Substitutions in a nanobody directed at RNA polymerase III subunit RPC9

An acidic surface poses a chemical problem for a binder: carboxylates and backbone groups that give up water need new partners, while nearby nonpolar patches need close packing. The site considered here, on DNA-directed RNA polymerase III subunit RPC9 from Prostigmata, combines helical surfaces with a glutamate-rich tail. All binding outcomes are predictions drawn from modeled target–binder complexes, and neither structures nor outcomes are measured.

Target sequence: MDIVGNEKLLSNLEVLTILREMKSKKRIKEQKNVATIAYETCKYLEETPCKHQSAESVVNYLKVMKEKAFRLTKAEKLQILNQRPSTLIEVQLLIEENEERFSEEALNEMLAVVEETLPVGQIEENE

Starting nanobody (VHH) sequence: QVQLVESGGGLVQAGGSLRLSCAASGSISSSSRVGWYRQAPGKQREVVATSYRYGTTEYADSVKGRFTISRDNDKNTVDLQMNNLKPEDTADYYCRASLFIRPGEYYSYWGQGTQVTVSS

Numbering is sequential along each chain, rather than by an antibody convention. All substitutions are in the binder, and each design is compared with the baseline, the best sequence up to that point.

Design 1 combines Y54R, E58L, R96H and Y106F. In CDR2, Tyr54 packs against target Val64, Glu116 and Thr117, and Glu58 lies along target Pro119, Gly121 and Gln122. In CDR3, Arg96 forms a salt bridge with target Glu125, and Tyr106 hydrogen-bonds to target Glu115. Predicted affinity falls, and no reliable pose emerges. Several polar interactions are put at risk together, so the cause cannot be isolated.

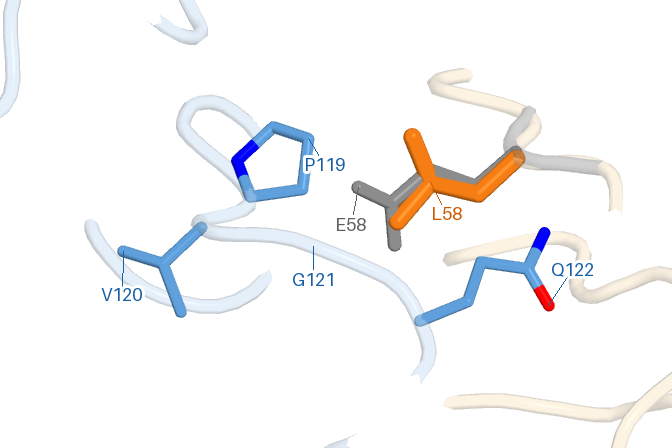
E58L, laid onto the baseline pose near target Pro119 to Gln122, with the old side chain gray, the new one orange and target residues blue. In every panel, a dashed line is a polar contact in that particular model; some don't hold up in repeat predictions, and the text doesn't count them.

Design 2 carries T56I, F100I, Y106F and S108I. Thr56 in CDR2 hydrogen-bonds to target Asn60; in CDR3, Phe100 rests on target Ala112, Tyr106 engages target Glu115, and Ser108 has no persistent partner. The predicted effect is negative, with no dependable placement of the binder. Removing hydroxyl groups that bond to the target may contribute.

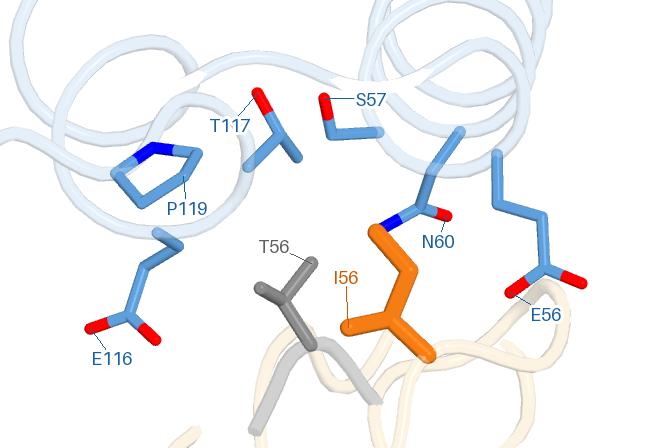
T56I near target Ser57, Asn60, Thr117 and Pro119.

Design 3 pairs R33K in CDR1 with F100Y. Arg33 forms a salt bridge with target Glu115, and Phe100 packs against target Ala112. Predicted affinity rises sharply, and this becomes the baseline. Lys33 pairs with target Glu125, while Tyr100 covers both Ala112 and Glu115 of the target. Binder Ser32 also gains a hydrogen bond to target Glu116. A ring with a polar tip plausibly suits this boundary between nonpolar and charged surface, although either substitution could account for the gain.

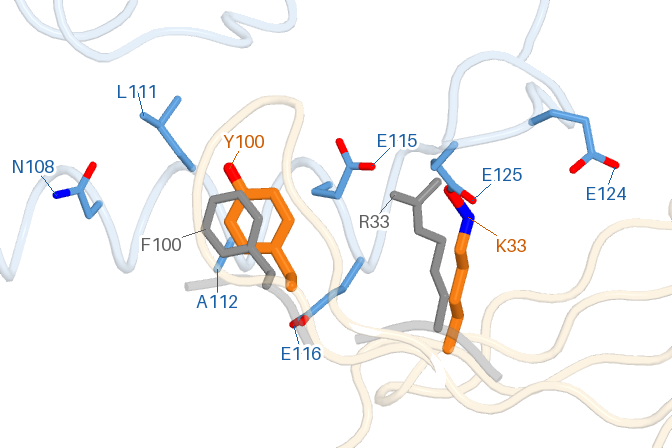
F100Y and R33K with target Ala112, Glu115, Glu116 and Glu125.

Design 4 introduces S32Y, T50Y, Y52M and G55L across CDR1 and CDR2. Ser32 hydrogen-bonds to target Glu116 and Thr50 to target Gln122; Tyr52 lies against target Glu116 and Pro119, and Gly55 grazes target Asn60. The set is predicted to impair binding severely, and the pose becomes uncertain. Enlarging small residues so close to the target may cause crowding.

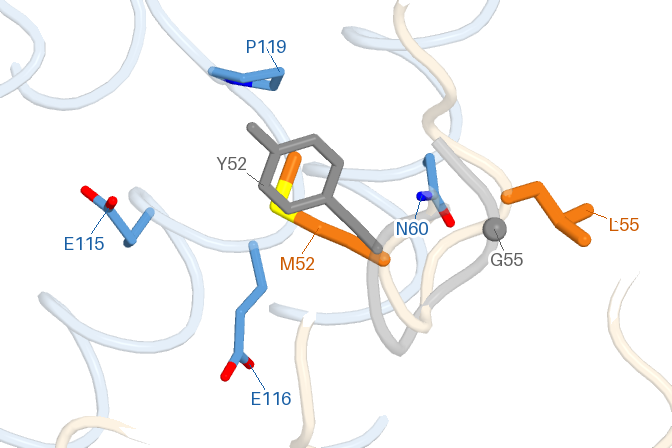
Y52M and G55L, laid onto the baseline pose near target Asn60, Glu116 and Pro119.

Design 5 contains R53K, Y54R, Y100N and Y106M. Arg53 forms a salt bridge with target Glu116, Tyr54 rests on target Val64, Glu116 and Thr117, and Tyr100 and Tyr106 both meet target Glu115. Predicted affinity decreases greatly, with no trustworthy pose. Added positive charge apparently does not make up for the lost aromatic rings, even on an acidic site.

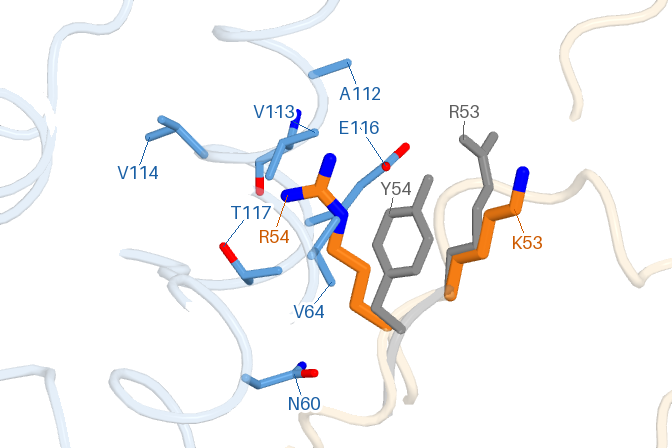
Y54R and R53K, laid onto the baseline pose near target Val64, Glu116 and Thr117.

Design 6 makes Y54M and R96H. Tyr54 packs against target Val64, Glu116 and Thr117, while Arg96 engages the side chain and backbone of target Glu125. The design is far inferior by the score and lacks a convincing pose. Flexible methionine may replace the flat ring poorly, but the histidine could also be responsible.

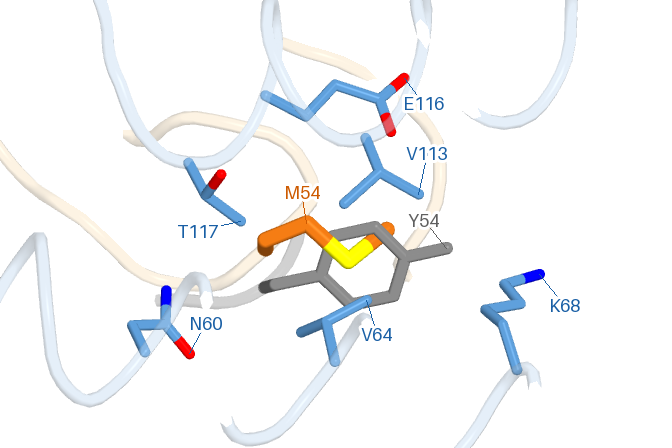
Y54M, laid onto the baseline pose near target Asn60, Val64, Glu116 and Thr117.

Design 7 combines K33R, T56D, L99E and Y100R. Lys33 pairs with target Glu125, Thr56 hydrogen-bonds to target Asn60 and the Thr117 backbone, and Tyr100 covers target Ala112 and Glu115. Leu99 in CDR3 has no lasting contact. The predicted effect is strongly negative, and the binder cannot be placed with confidence. Aspartate near target Glu116 might be repelled, though it is not tested alone.

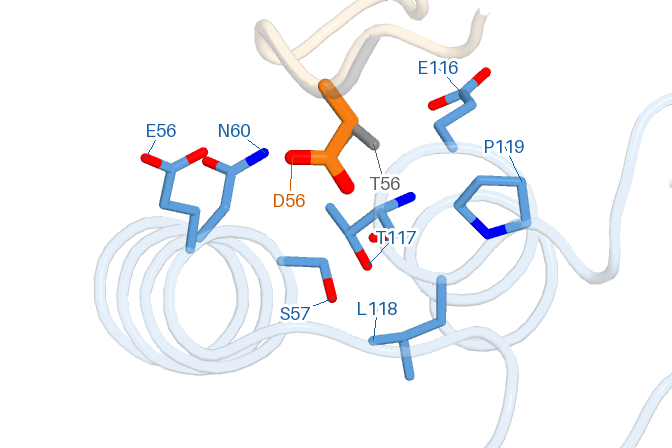
T56D, laid onto the baseline pose near target Asn60, Glu116, Thr117 and Pro119.

Design 8 makes the single substitution R96F, at the residue that forms a salt bridge and a hydrogen bond with target Glu125. It is predicted to improve binding and is carried forward. Phe96 has no steady target partner. Binder Pro103 moves from target Ser86 to Leu111, and binder Tyr106 loses its hold on target Glu115. These contacts do not clearly explain the gain, but the Arg96 salt bridge appears dispensable.

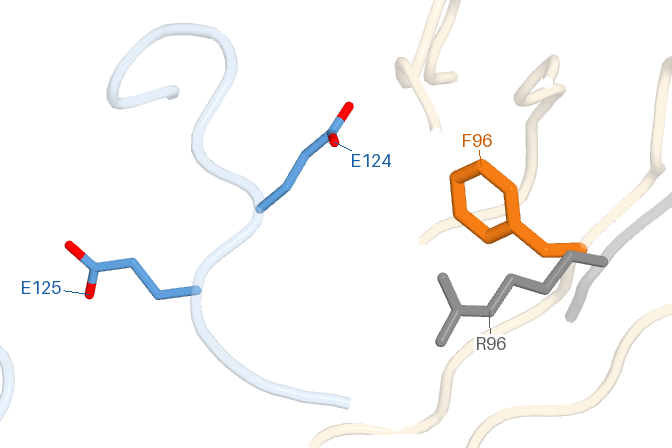
R96F with target Glu124 and Glu125.

Design 9 tests T56V. Thr56 packs against target Ser57 and Pro119 and hydrogen-bonds to target Asn60 and the Thr117 backbone. Predicted affinity falls steeply. Val56 packs against target Thr117 and Pro119 but forms no hydrogen bonds. Because valine has nearly the shape of threonine, the lost hydroxyl is the likely cause.

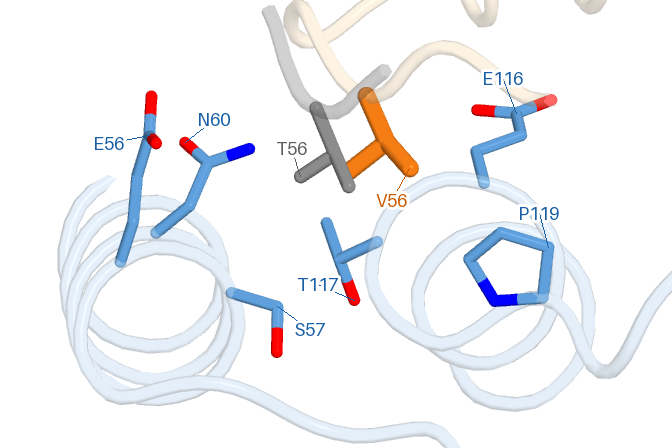
T56V with target Ser57, Asn60, Thr117 and Pro119.

Design 10 tests P103V in CDR3, where proline rests on target Leu111. The predicted effect is negative. Val103 keeps that contact, while binder Tyr100 releases target Glu115 and binder Tyr106 regains it. Binder Tyr54 adds a hydrogen bond to target Lys68. The contacts offer no clear explanation, although proline may help hold the loop in this pose.

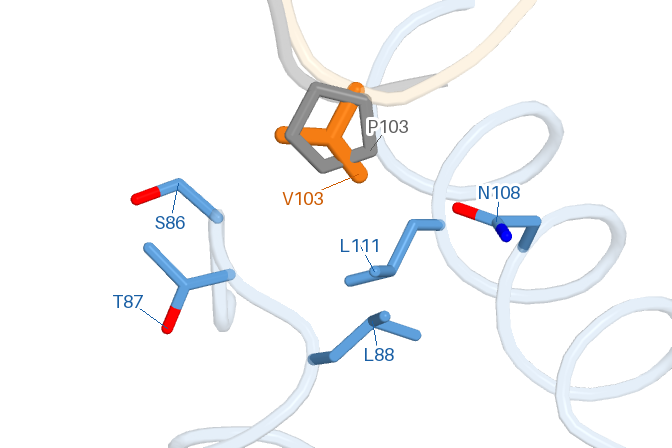
P103V with target Ser86, Leu88, Asn108 and Leu111.

Design 11 brings together T56A, F96R, L99E and Y100R. Thr56 bonds to target Asn60 and Thr117, Tyr100 covers target Ala112 and Glu115, and neither Phe96 nor Leu99 has a steady partner. Predicted affinity is essentially unchanged, and the baseline stands. Ala56 retains only its contact with target Pro119, and Arg96 and Glu99 make no lasting contact. Arg100 forms a salt bridge with target Glu115, hydrogen-bonds to target Asn108, and packs along target Leu111 and Ala112. These gains may offset the losses at binder position 56.

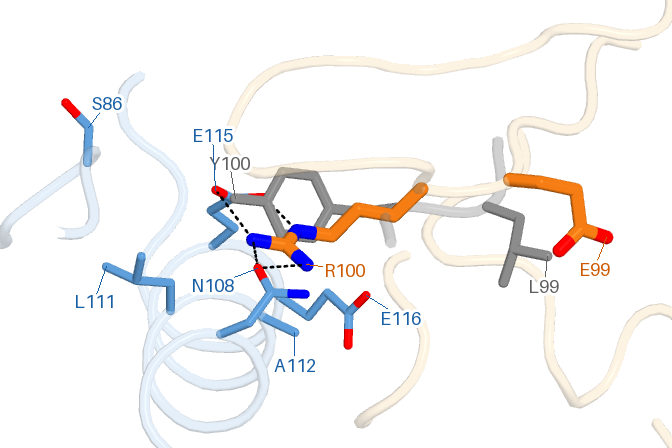
Y100R and L99E with target Asn108, Leu111, Ala112 and Glu115.

Design 12 makes T56A alone, at the threonine that bonds to target Asn60 and the Thr117 backbone. Predicted affinity decreases. Ala56 touches only target Pro119, again suggesting a need for hydrogen bonding here, although the contacts do not explain why valine costs more. The other substitutions in design 11 therefore appear to compensate as a group.

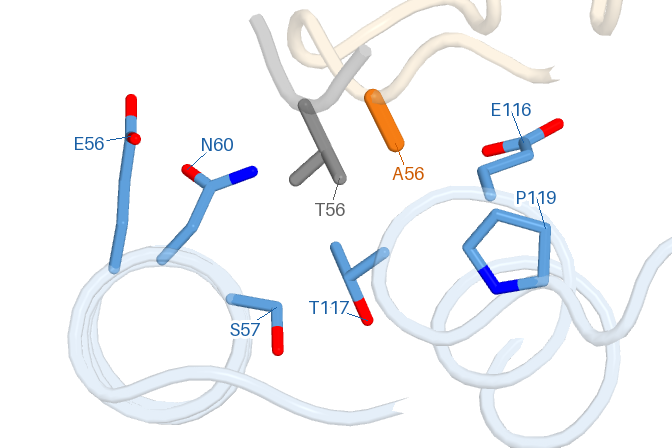
T56A with target Ser57, Asn60, Thr117 and Pro119.

Design 13 applies S108D to a binder serine with no persistent target contact. It is predicted to impair binding greatly. Asp108 also finds no partner, but the pose shifts and binder Tyr100 loses contact with target Glu115. Long-range repulsion from the acidic site or an altered CDR3 conformation is possible; direct contacts do not settle the matter.

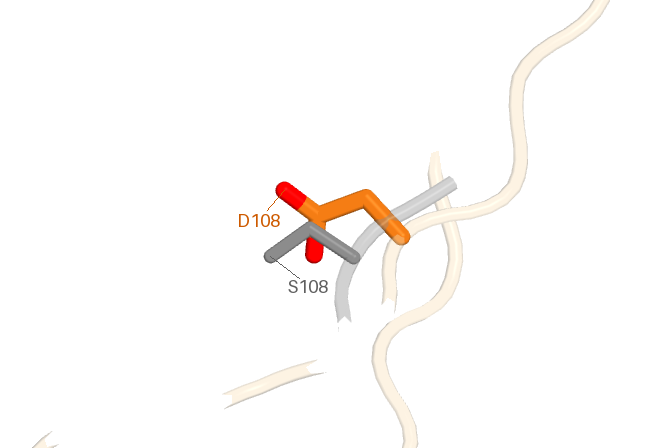
S108D in the binder, with no target residue close enough to be drawn.

Design 14 pairs Y52F with I101W. Tyr52 packs against target Glu116 and Pro119, whereas Ile101 in CDR3 has no regular contact. The design is markedly inferior by the score, and its pose is unresolved. Either the missing hydroxyl or the bulk of tryptophan could be responsible.

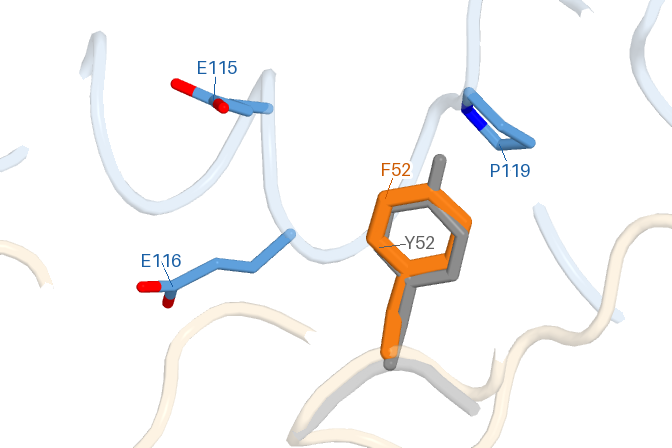
Y52F near target Glu115, Glu116 and Pro119.

Design 15 combines S31F, T56N, F96R and P103V. Ser31 in CDR1 and Phe96 lack steady contacts, Thr56 bonds to target Asn60 and Thr117, and Pro103 rests on target Leu111. Predicted affinity increases, making this the baseline. The pose shifts: Asn56 hydrogen-bonds to the backbone of target Glu115 and Leu118, and the backbone of binder residues 54 to 56 bonds to that of target Glu116. Val103 keeps target Leu111 and adds a backbone hydrogen bond to target Asn108. Phe31 remains uninvolved, and Arg96 only brushes target Asn126. The asparagine amide plausibly suits the exposed backbone where the target helix ends, but no design isolates its contribution.

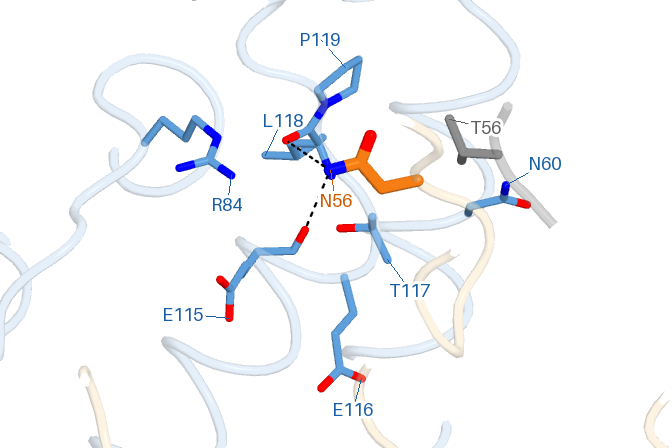
T56N with target Glu115, Glu116, Thr117, Leu118 and Pro119.

Design 15 is the best overall, with a confidently modeled interface and much higher predicted affinity than the starting nanobody. It carries S31F, R33K, T56N, F100Y and P103V, with position 96 returned to arginine.

Final sequence: QVQLVESGGGLVQAGGSLRLSCAASGSISSFSKVGWYRQAPGKQREVVATSYRYGNTEYADSVKGRFTISRDNDKNTVDLQMNNLKPEDTADYYCRASLYIRVGEYYSYWGQGTQVTVSS

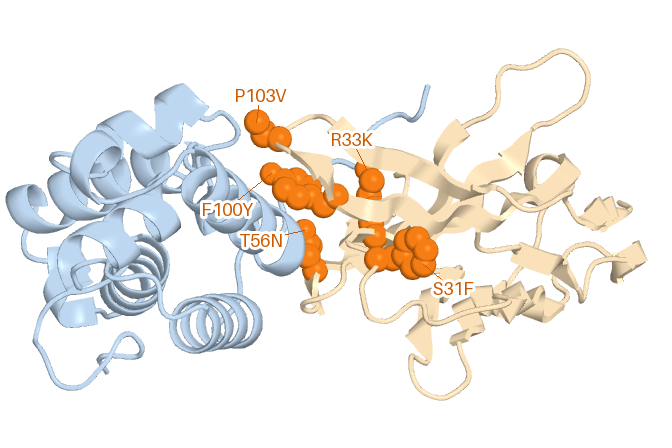
The final complex, with the target pale blue, the binder pale orange and side chains that differ from the start as orange spheres.

The predictions favor a binder whose CDR2 meets the target from Glu115 to Pro119 with hydrogen bonds as well as packing. Binder position 56 is best served by a neutral polar side chain, threonine or, in the final combination, asparagine. Around target Glu116, the final interface uses binder Ser32 for a hydrogen bond, Arg53 for a salt bridge, and Tyr52 and Tyr54 for aromatic packing, while binder Glu58 bonds to the backbone of target Val120 and Gly121. These residues are changed only in combinations, so their individual importance remains uncertain.

In CDR3, the predictions favor a large side chain with a polar end at position 100, such as tyrosine over target Ala112, and a compact nonpolar residue at 103 against target Leu111, with valine succeeding only in combination. Binder Tyr106 supplies a hydrogen bond to target Glu115, though not in every improved design, and a salt bridge from position 96 appears unnecessary. The predictions disfavor valine or alanine alone at binder position 56, aspartate at binder position 108, and combinations that replace the CDR2 tyrosines.